A binder for this site has to fit a largely helical surface on which greasy methionine, valine and alanine side chains lie beside charged aspartate, glutamate and arginine. Covering the nonpolar groups is generally favorable, but burying a charge without a partner is costly. The target is a hemerythrin-like domain-containing protein from Archangiaceae, and the binder is a nanobody.

Target sequence: MSTPSTPPRYDFYSPIHKGLRRTMSRLLERMGSANFADAAQSSAILGELRVLLEACSHHIKHENTFIHPTIEERLKGASSKTAQEHEGHRKELAELQHQADALQQAPEQARPALAHTLYLSFSRFVGENLAHMAEEEQELMGKLHAHFSDAELMAMEGKILSTIAPDLMMTFMTMMIPAMNRDERAAVLGGMKQAAPPEAFNAVLQVAARPNLDTADWQDLTRKLGVSA

Starting nanobody: QVQLQESGGGLVQAGGSLRVSCAASGRLSGTYIMAWFRQAPGKEREFLAAMRYFNKTEYGDSVRGRFTISRDYAKNSVDLQLDGLRPEDTAVYYCAAVHAFVKSFRPSEIDYWGQGTQVTVSS

All structures and binding changes described here are computed predictions, not observations. Residues are numbered sequentially along each chain, not by an antibody scheme, and CDR1, CDR2 and CDR3 are the nanobody's variable loops. Each trial mutates the running best, initially the starting nanobody. Mutated residues always belong to the binder, and the partners they touch to the target.

## Trial 1

Asparagine goes in place of Gly30, valine in place of Tyr32 and leucine in place of Tyr53. Gly30 grazes the target's Met170, Thr174 and Val207, Tyr32 rests on Glu48, and Tyr53 lies against Asp167, Met170 and Val207.

The variant ranks far worse and has no reliable pose. Crowding at the former glycine or the loss of either ring could be responsible.

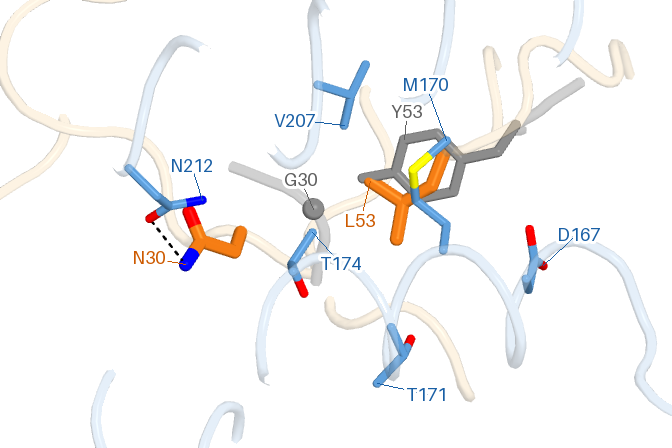
Leucine in place of Tyr53 and asparagine in place of Gly30 near Asp167, Met170 and Val207, with old side chains gray, new ones orange and target residues blue. In every panel, a dashed line is a polar contact in that particular model; the text goes by what most predictions agree on, which may be fewer bonds.

## Trial 2

In CDR3, phenylalanine goes in place of Tyr112, which leans on the target's Ala44.

The ranking is about the same, so tyrosine stays. Phenylalanine keeps the Ala44 contact, suggesting that the hydroxyl adds little.

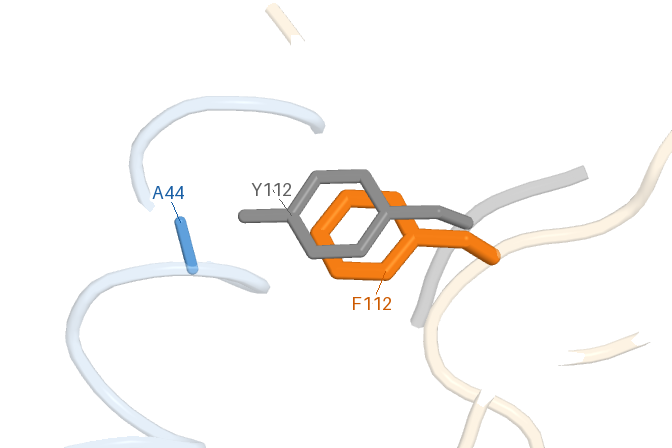
Phenylalanine in place of Tyr112, beside the target's Ala44.

## Trial 3

CDR2 takes lysine in place of Arg52 and aspartate in place of Phe54. Arg52 forms a salt bridge with the target's Asp167, while Phe54 sits among Pro166, Met170, Ala200, Ala203 and Val204.

Together these are expected to hurt greatly, and the binder cannot be placed with confidence. A carboxylate would pay heavily to shed water in that nonpolar patch, though the lysine may also contribute.

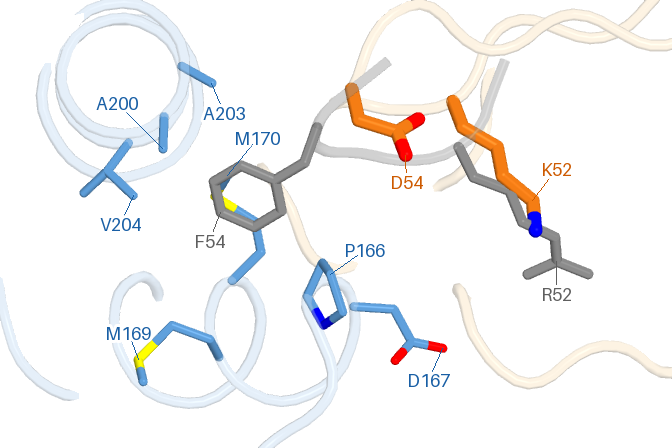
Aspartate in place of Phe54 and lysine in place of Arg52, with the target's Pro166, Asp167, Met170 and Val204.

## Trial 4

This trial puts threonine in place of Ser29, glycine in place of Ala100 and tyrosine in place of Phe101. Ser29 touches the target's Pro211, Ala100 touches Asp167, and Phe101 packs against Val51, Glu54, Leu168 and Thr171.

The result ranks far worse, with no dependable pose. Glycine may loosen CDR3, or the new hydroxyl at 101 may fit poorly; this trial cannot separate the causes.

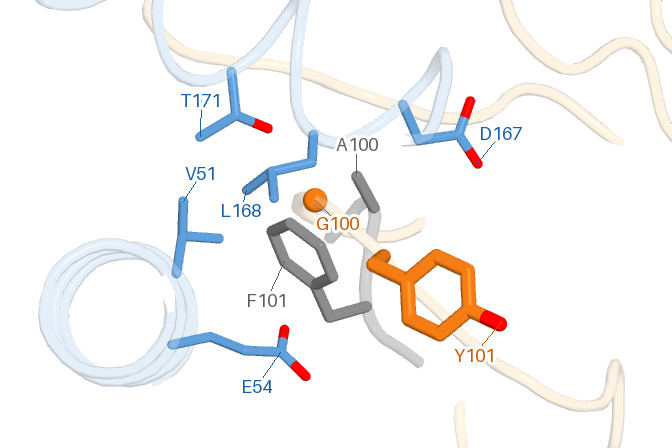
Tyrosine in place of Phe101 and glycine in place of Ala100, near the target's Val51, Glu54, Asp167 and Leu168.

## Trial 5

The mutation is proline in place of Tyr53, the CDR2 residue lying on the target's Asp167, Met170 and Val207.

It is expected to help, and the variant becomes the running best. Proline keeps Asp167 and Met170 but gives up Val207. Elsewhere, binder Phe101 gains Asp167 and binder Tyr73 loses Ala203. Since the contacts show no obvious net gain, the benefit may come from proline holding the loop in a suitable shape.

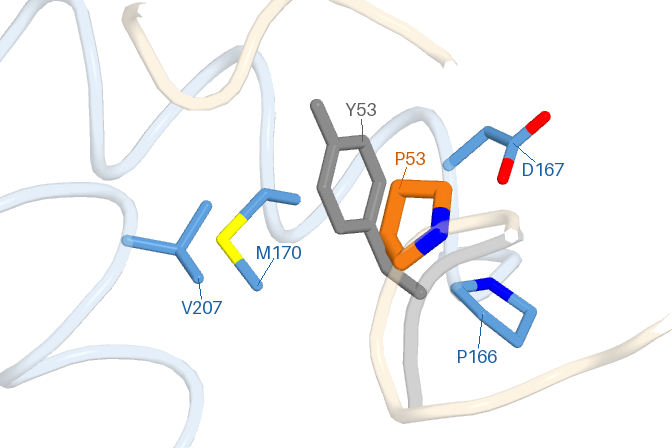
Proline in place of Tyr53, with the target's Asp167, Met170 and Val207.

## Trial 6

Lysine goes in place of Arg52, the partner of the target's Asp167, and tryptophan in place of Phe54, whose nonpolar patch now includes Met169.

The pair ranks far worse. Tryptophan keeps the patch and adds a hydrogen bond to the Pro166 backbone, but lysine makes no steady contact, and binder Tyr73 leaves Val207. The lost salt bridge is a plausible cause, since lysine lacks arginine's reach and broad guanidinium group. Strain from the larger ring is also possible.

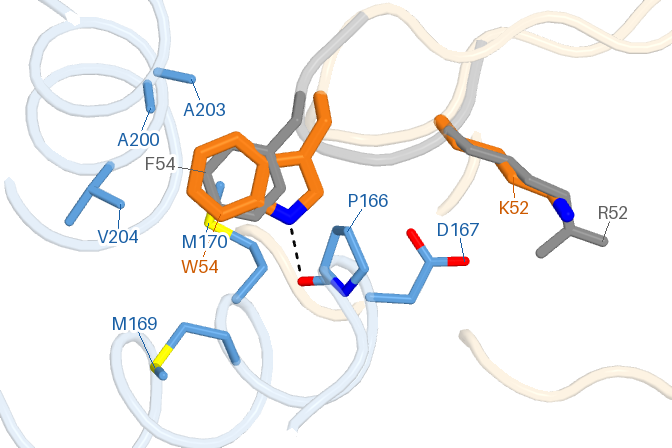
Tryptophan in place of Phe54 and lysine in place of Arg52, near the target's Pro166, Asp167 and Met170.

## Trial 7

CDR1 receives serine in place of Leu28, which only brushes the target's Pro211.

This is expected to hurt. Serine forms a hydrogen bond to Glu48, but binder Thr31 loses its packing on Val51 and Thr171. The loop apparently rearranges, and a polar bond that competes with water may not repay the lost packing.

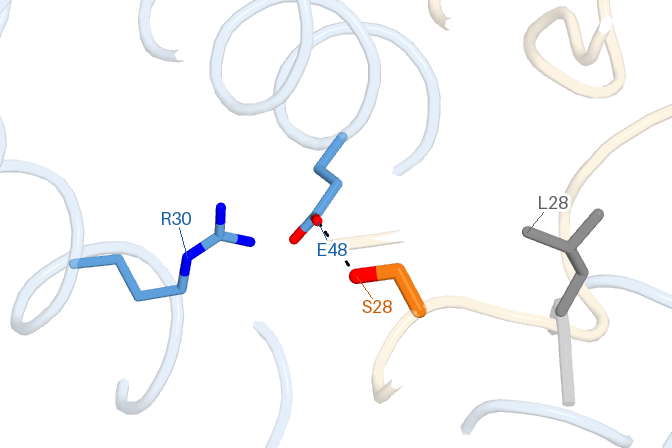
Serine in place of Leu28 near the target's Arg30 and Glu48, with the old binder laid onto the new pose.

## Trial 8

Here the mutations are serine in place of Arg27, histidine in place of Arg52 and tyrosine in place of Ile110. Arg27 rests on the target's Pro211, near the like charge of Arg210. Arg52 pairs with Asp167, and Ile110 skims Ser43.

The combination ranks far worse and yields no trustworthy pose. Histidine, short and mostly neutral, would replace the salt bridge poorly, although its effect is not isolated.

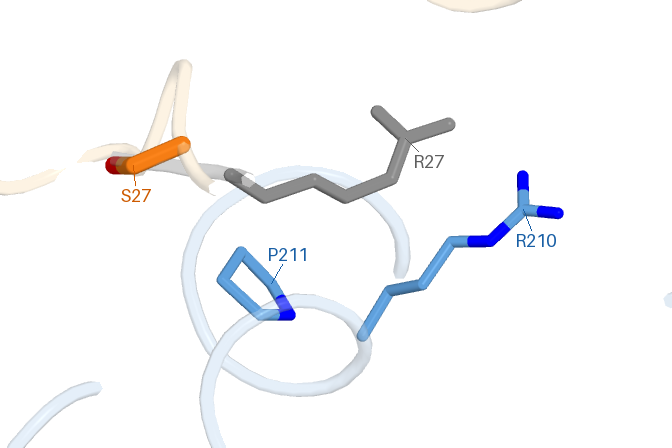
Serine in place of Arg27 near the target's Arg210 and Pro211, with the variant laid onto the earlier design's pose.

## Trial 9

The binder takes tyrosine in place of Phe54, phenylalanine in place of His99 and proline in place of Phe101. Phe54 occupies the patch around the target's Met170, His99 meets Gly47, Glu48 and Val51, and Phe101 lies on Val51, Glu54, Asp167, Leu168 and Thr171.

These are expected to hurt severely, and the pose is uncertain. Proline removes a well-packed ring and may distort CDR3, but either other mutation could share the blame.

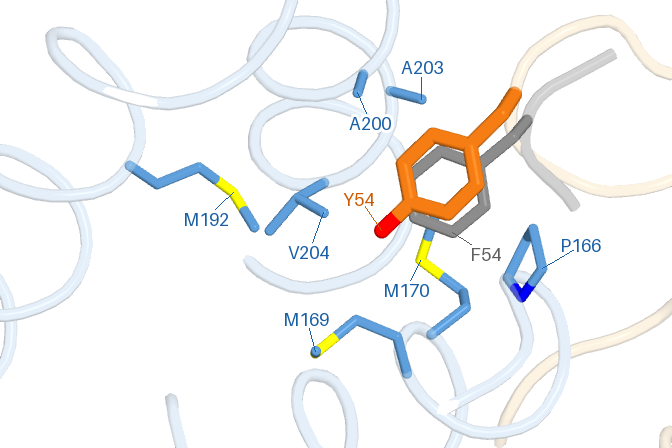
Tyrosine in place of Phe54, among the target's Pro166, Met169, Met170 and Val204.

## Trial 10

Tyrosine in place of Phe101 is now tried alone. The original ring sits between the target's Val51 and Leu168, also touching Glu54, Asp167 and Thr171.

With just this added hydroxyl, the design ranks far worse and no convincing pose emerges. The site probably lacks room or a hydrogen-bonding partner for it. This mutation could by itself account for trial 4.

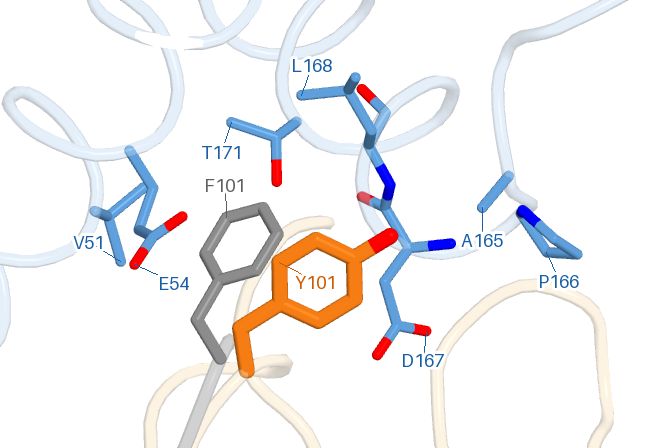
Tyrosine in place of Phe101 near the target's Val51, Glu54 and Leu168, with the variant laid onto the earlier design's pose.

## Trial 11

Threonine goes in place of Ser29, leucine in place of Pro53 and aspartate in place of Asn55. Ser29 lightly touches the target's Thr174, Val207 and Asn212, Pro53 packs on Asp167 and Met170, and Asn55 has no steady partner.

The set ranks far worse. Contacts change little: leucine keeps proline's partners and adds a backbone hydrogen bond to Asp167, which binder Phe101 stops touching. That hardly explains the drop. Lost rigidity or a new negative charge near an acidic surface might.

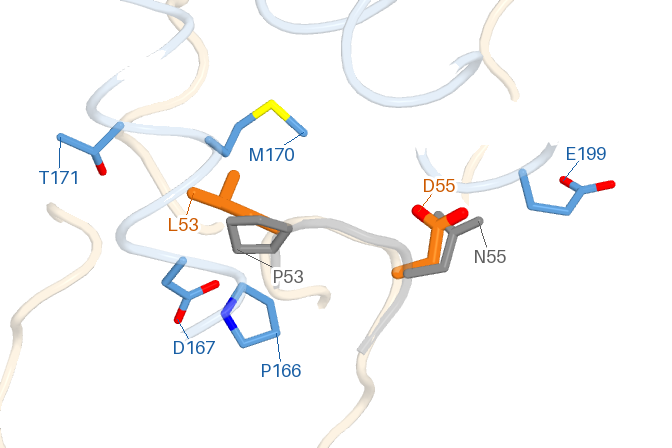
Leucine in place of Pro53 and aspartate in place of Asn55, with the target's Asp167, Met170 and Glu199.

## Trial 12

The mutation is methionine in place of Phe54, which covers the target's Pro166, Met169, Met170, Ala200, Ala203 and Val204.

It is expected to make little difference, and phenylalanine stays. Methionine loses the alanines but keeps the rest, while packing on Asp167 passes from binder Phe101 to Arg52. A long, flexible nonpolar chain can apparently substitute for the ring.

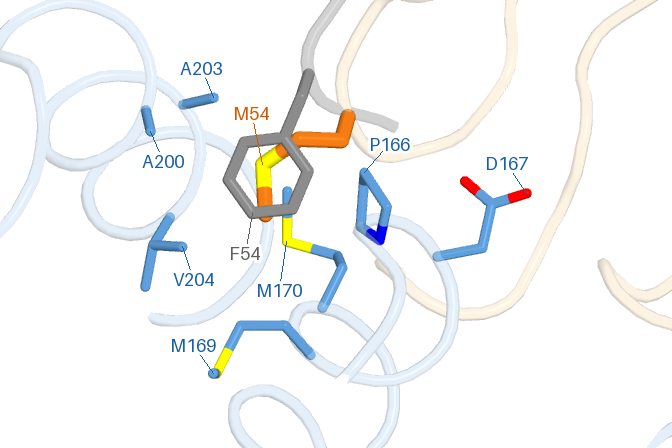
Methionine in place of Phe54, beside the target's Pro166, Met169, Met170 and Val204.

## Trial 13

This variant has leucine in place of Ser29 and arginine in place of Lys56. Ser29 grazes the target's Thr174, Val207 and Asn212, and Lys56 makes no lasting contact.

It ranks better and becomes the running best. Arginine packs on Pro166 and forms another salt bridge to Asp167, whereas leucine merely brushes Val207. Elsewhere in the binder, the Arg27 backbone bonds to Asn212, Leu28 meets Glu48, Tyr73 regains Ala203 and Phe101 leaves Asp167. The salt bridge is an attractive explanation, but CDR1 also adjusts, so the credit cannot be assigned.

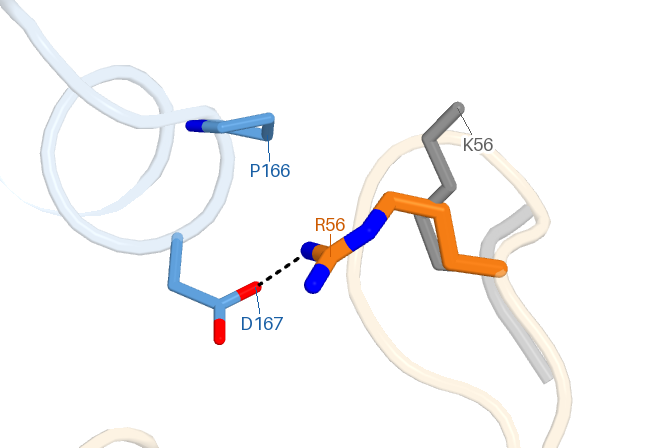
Arginine in place of Lys56, with the target's Pro166 and Asp167.

## Trial 14

Glycine goes in place of Leu28, leucine in place of Thr31 and valine in place of Ala100. Leu28 lies on the target's Glu48, Thr31 on Val51, Thr171 and Thr174, and Ala100 just reaches Asp167 and Thr171.

The mutations are expected to help and all pass into the running best. A backbone hydrogen bond to Asn212 moves from binder Arg27 to Gly28. Leu31 keeps threonine's partners, Val100 packs on Asp167, and binder Phe101 loses Thr171. Larger nonpolar groups may fill the interface better while glycine lets CDR1 turn, though none is tested alone.

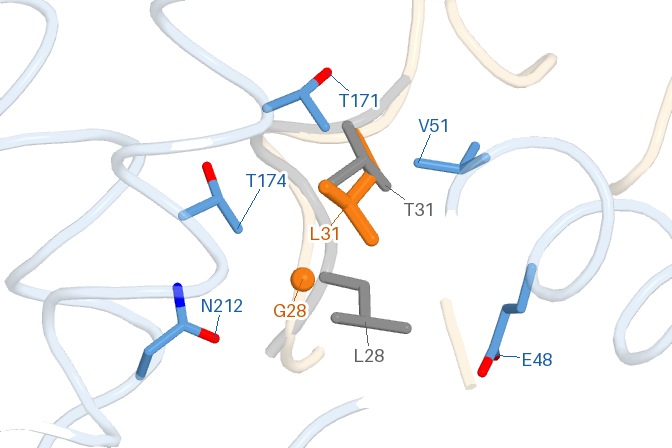
Leucine in place of Thr31 and glycine in place of Leu28, near the target's Val51, Thr171, Thr174 and Asn212.

## Trial 15

The trial places alanine in place of Gly26, serine in place of Tyr32 and leucine in place of Phe54. Gly26 skims the target's Pro211, Tyr32 skims Glu48, and Phe54 fills its nonpolar patch.

The design ranks far worse. Its pose shifts, with Leu54 holding only Pro166 and Ala200, Ser32 grazing Met170 and Ala26 making no steady contact. Binder Gly28 loses Asn212 and Leu31 loses Val51 and Thr171, although Leu29 and Val100 find new packing. Removing both rings may leave the loops poorly seated.

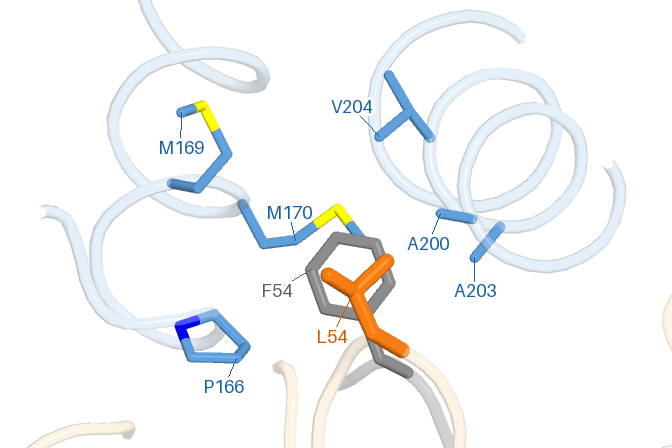
Leucine in place of Phe54, with the target's Pro166, Met170, Ala200 and Val204.

## Trial 16

Valine goes in place of both Leu29 and Phe54, and leucine in place of Asp111. Leu29 brushes the target's Val207, Phe54 spans the patch from Pro166 to Val204, and Asp111 grazes Ser43, Ala44 and Gly47.

A large drop in rank follows. Val29 meets Pro211 and Leu111 meets Gly47, but Val54 reaches only Pro166, Asp167 and Met170. Binder Pro53 loses Asp167, and Arg56 loses both Pro166 and its salt bridge. Valine may be too short to anchor CDR2.

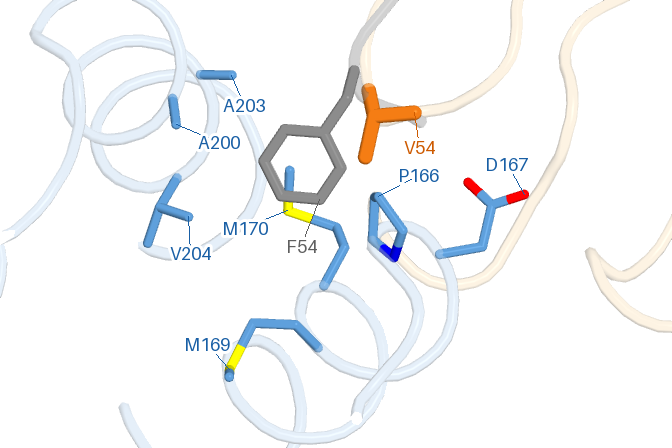
Valine in place of Phe54, near the target's Pro166, Asp167, Met170 and Val204.

## Trial 17

CDR3 takes phenylalanine in place of Val98, alanine in place of Pro107 and valine in place of Ile110. Of these, only Ile110 touches the target, lightly, at Ser43.

The variant ranks about the same and is not kept. The mutated positions remain peripheral, which probably explains the tolerance, though binder Phe101 regains Thr171 and Asp111 bonds to Ser43.

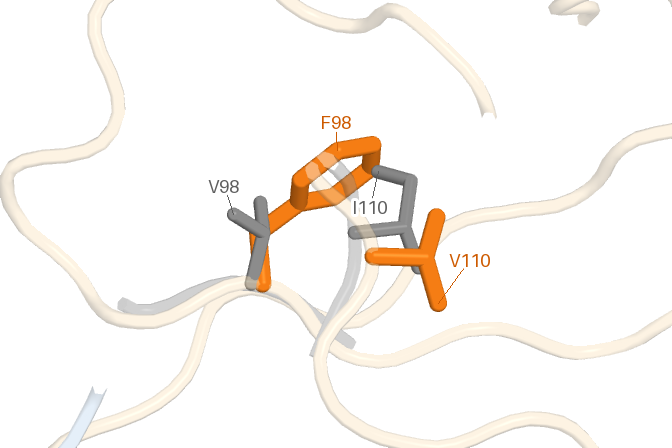
Valine in place of Ile110 and phenylalanine in place of Val98, with no target residue close enough to be drawn.

## What the target wants

The overall best is the design from trial 14, carrying Gly28, Leu29, Leu31, Pro53, Arg56 and Val100. It ranks far better than the start, and its interface is predicted with confidence.

Final nanobody: QVQLQESGGGLVQAGGSLRVSCAASGRGLGLYIMAWFRQAPGKEREFLAAMRPFNRTEYGDSVRGRFTISRDYAKNSVDLQLDGLRPEDTAVYYCAAVHVFVKSFRPSEIDYWGQGTQVTVSS

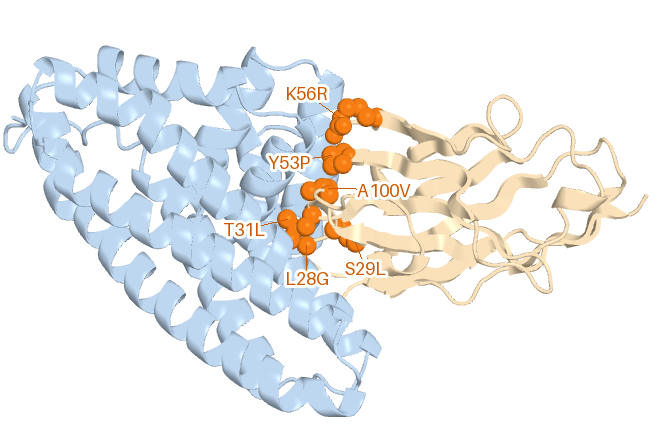
The final complex, with the target pale blue, the binder pale orange and side chains that differ from the start as orange spheres.

The predictions favor nonpolar anchors flanking a charge pair. Binder position 54 suits a long hydrophobic side chain, phenylalanine or methionine, against the target's Pro166, Met169, Met170 and Val204. Position 101 suits phenylalanine against Val51 and Leu168. The target's Asp167 is met by arginines at 52 and 56, with proline favored at 53. Around this core, the best design packs Leu31 on Val51, Thr171 and Thr174, sets Val100 against Asp167, and bonds the Gly28 backbone to Asn212.

The clearest things to avoid are tyrosine at 101 and serine at 28. Replacing Arg52, or putting a charged or short branched residue at 54, also accompanies large predicted losses, though always alongside other mutations. New hydrogen bonds appear in several variants that rank worse, so the predictions do not favor adding one at the expense of packing or a salt bridge.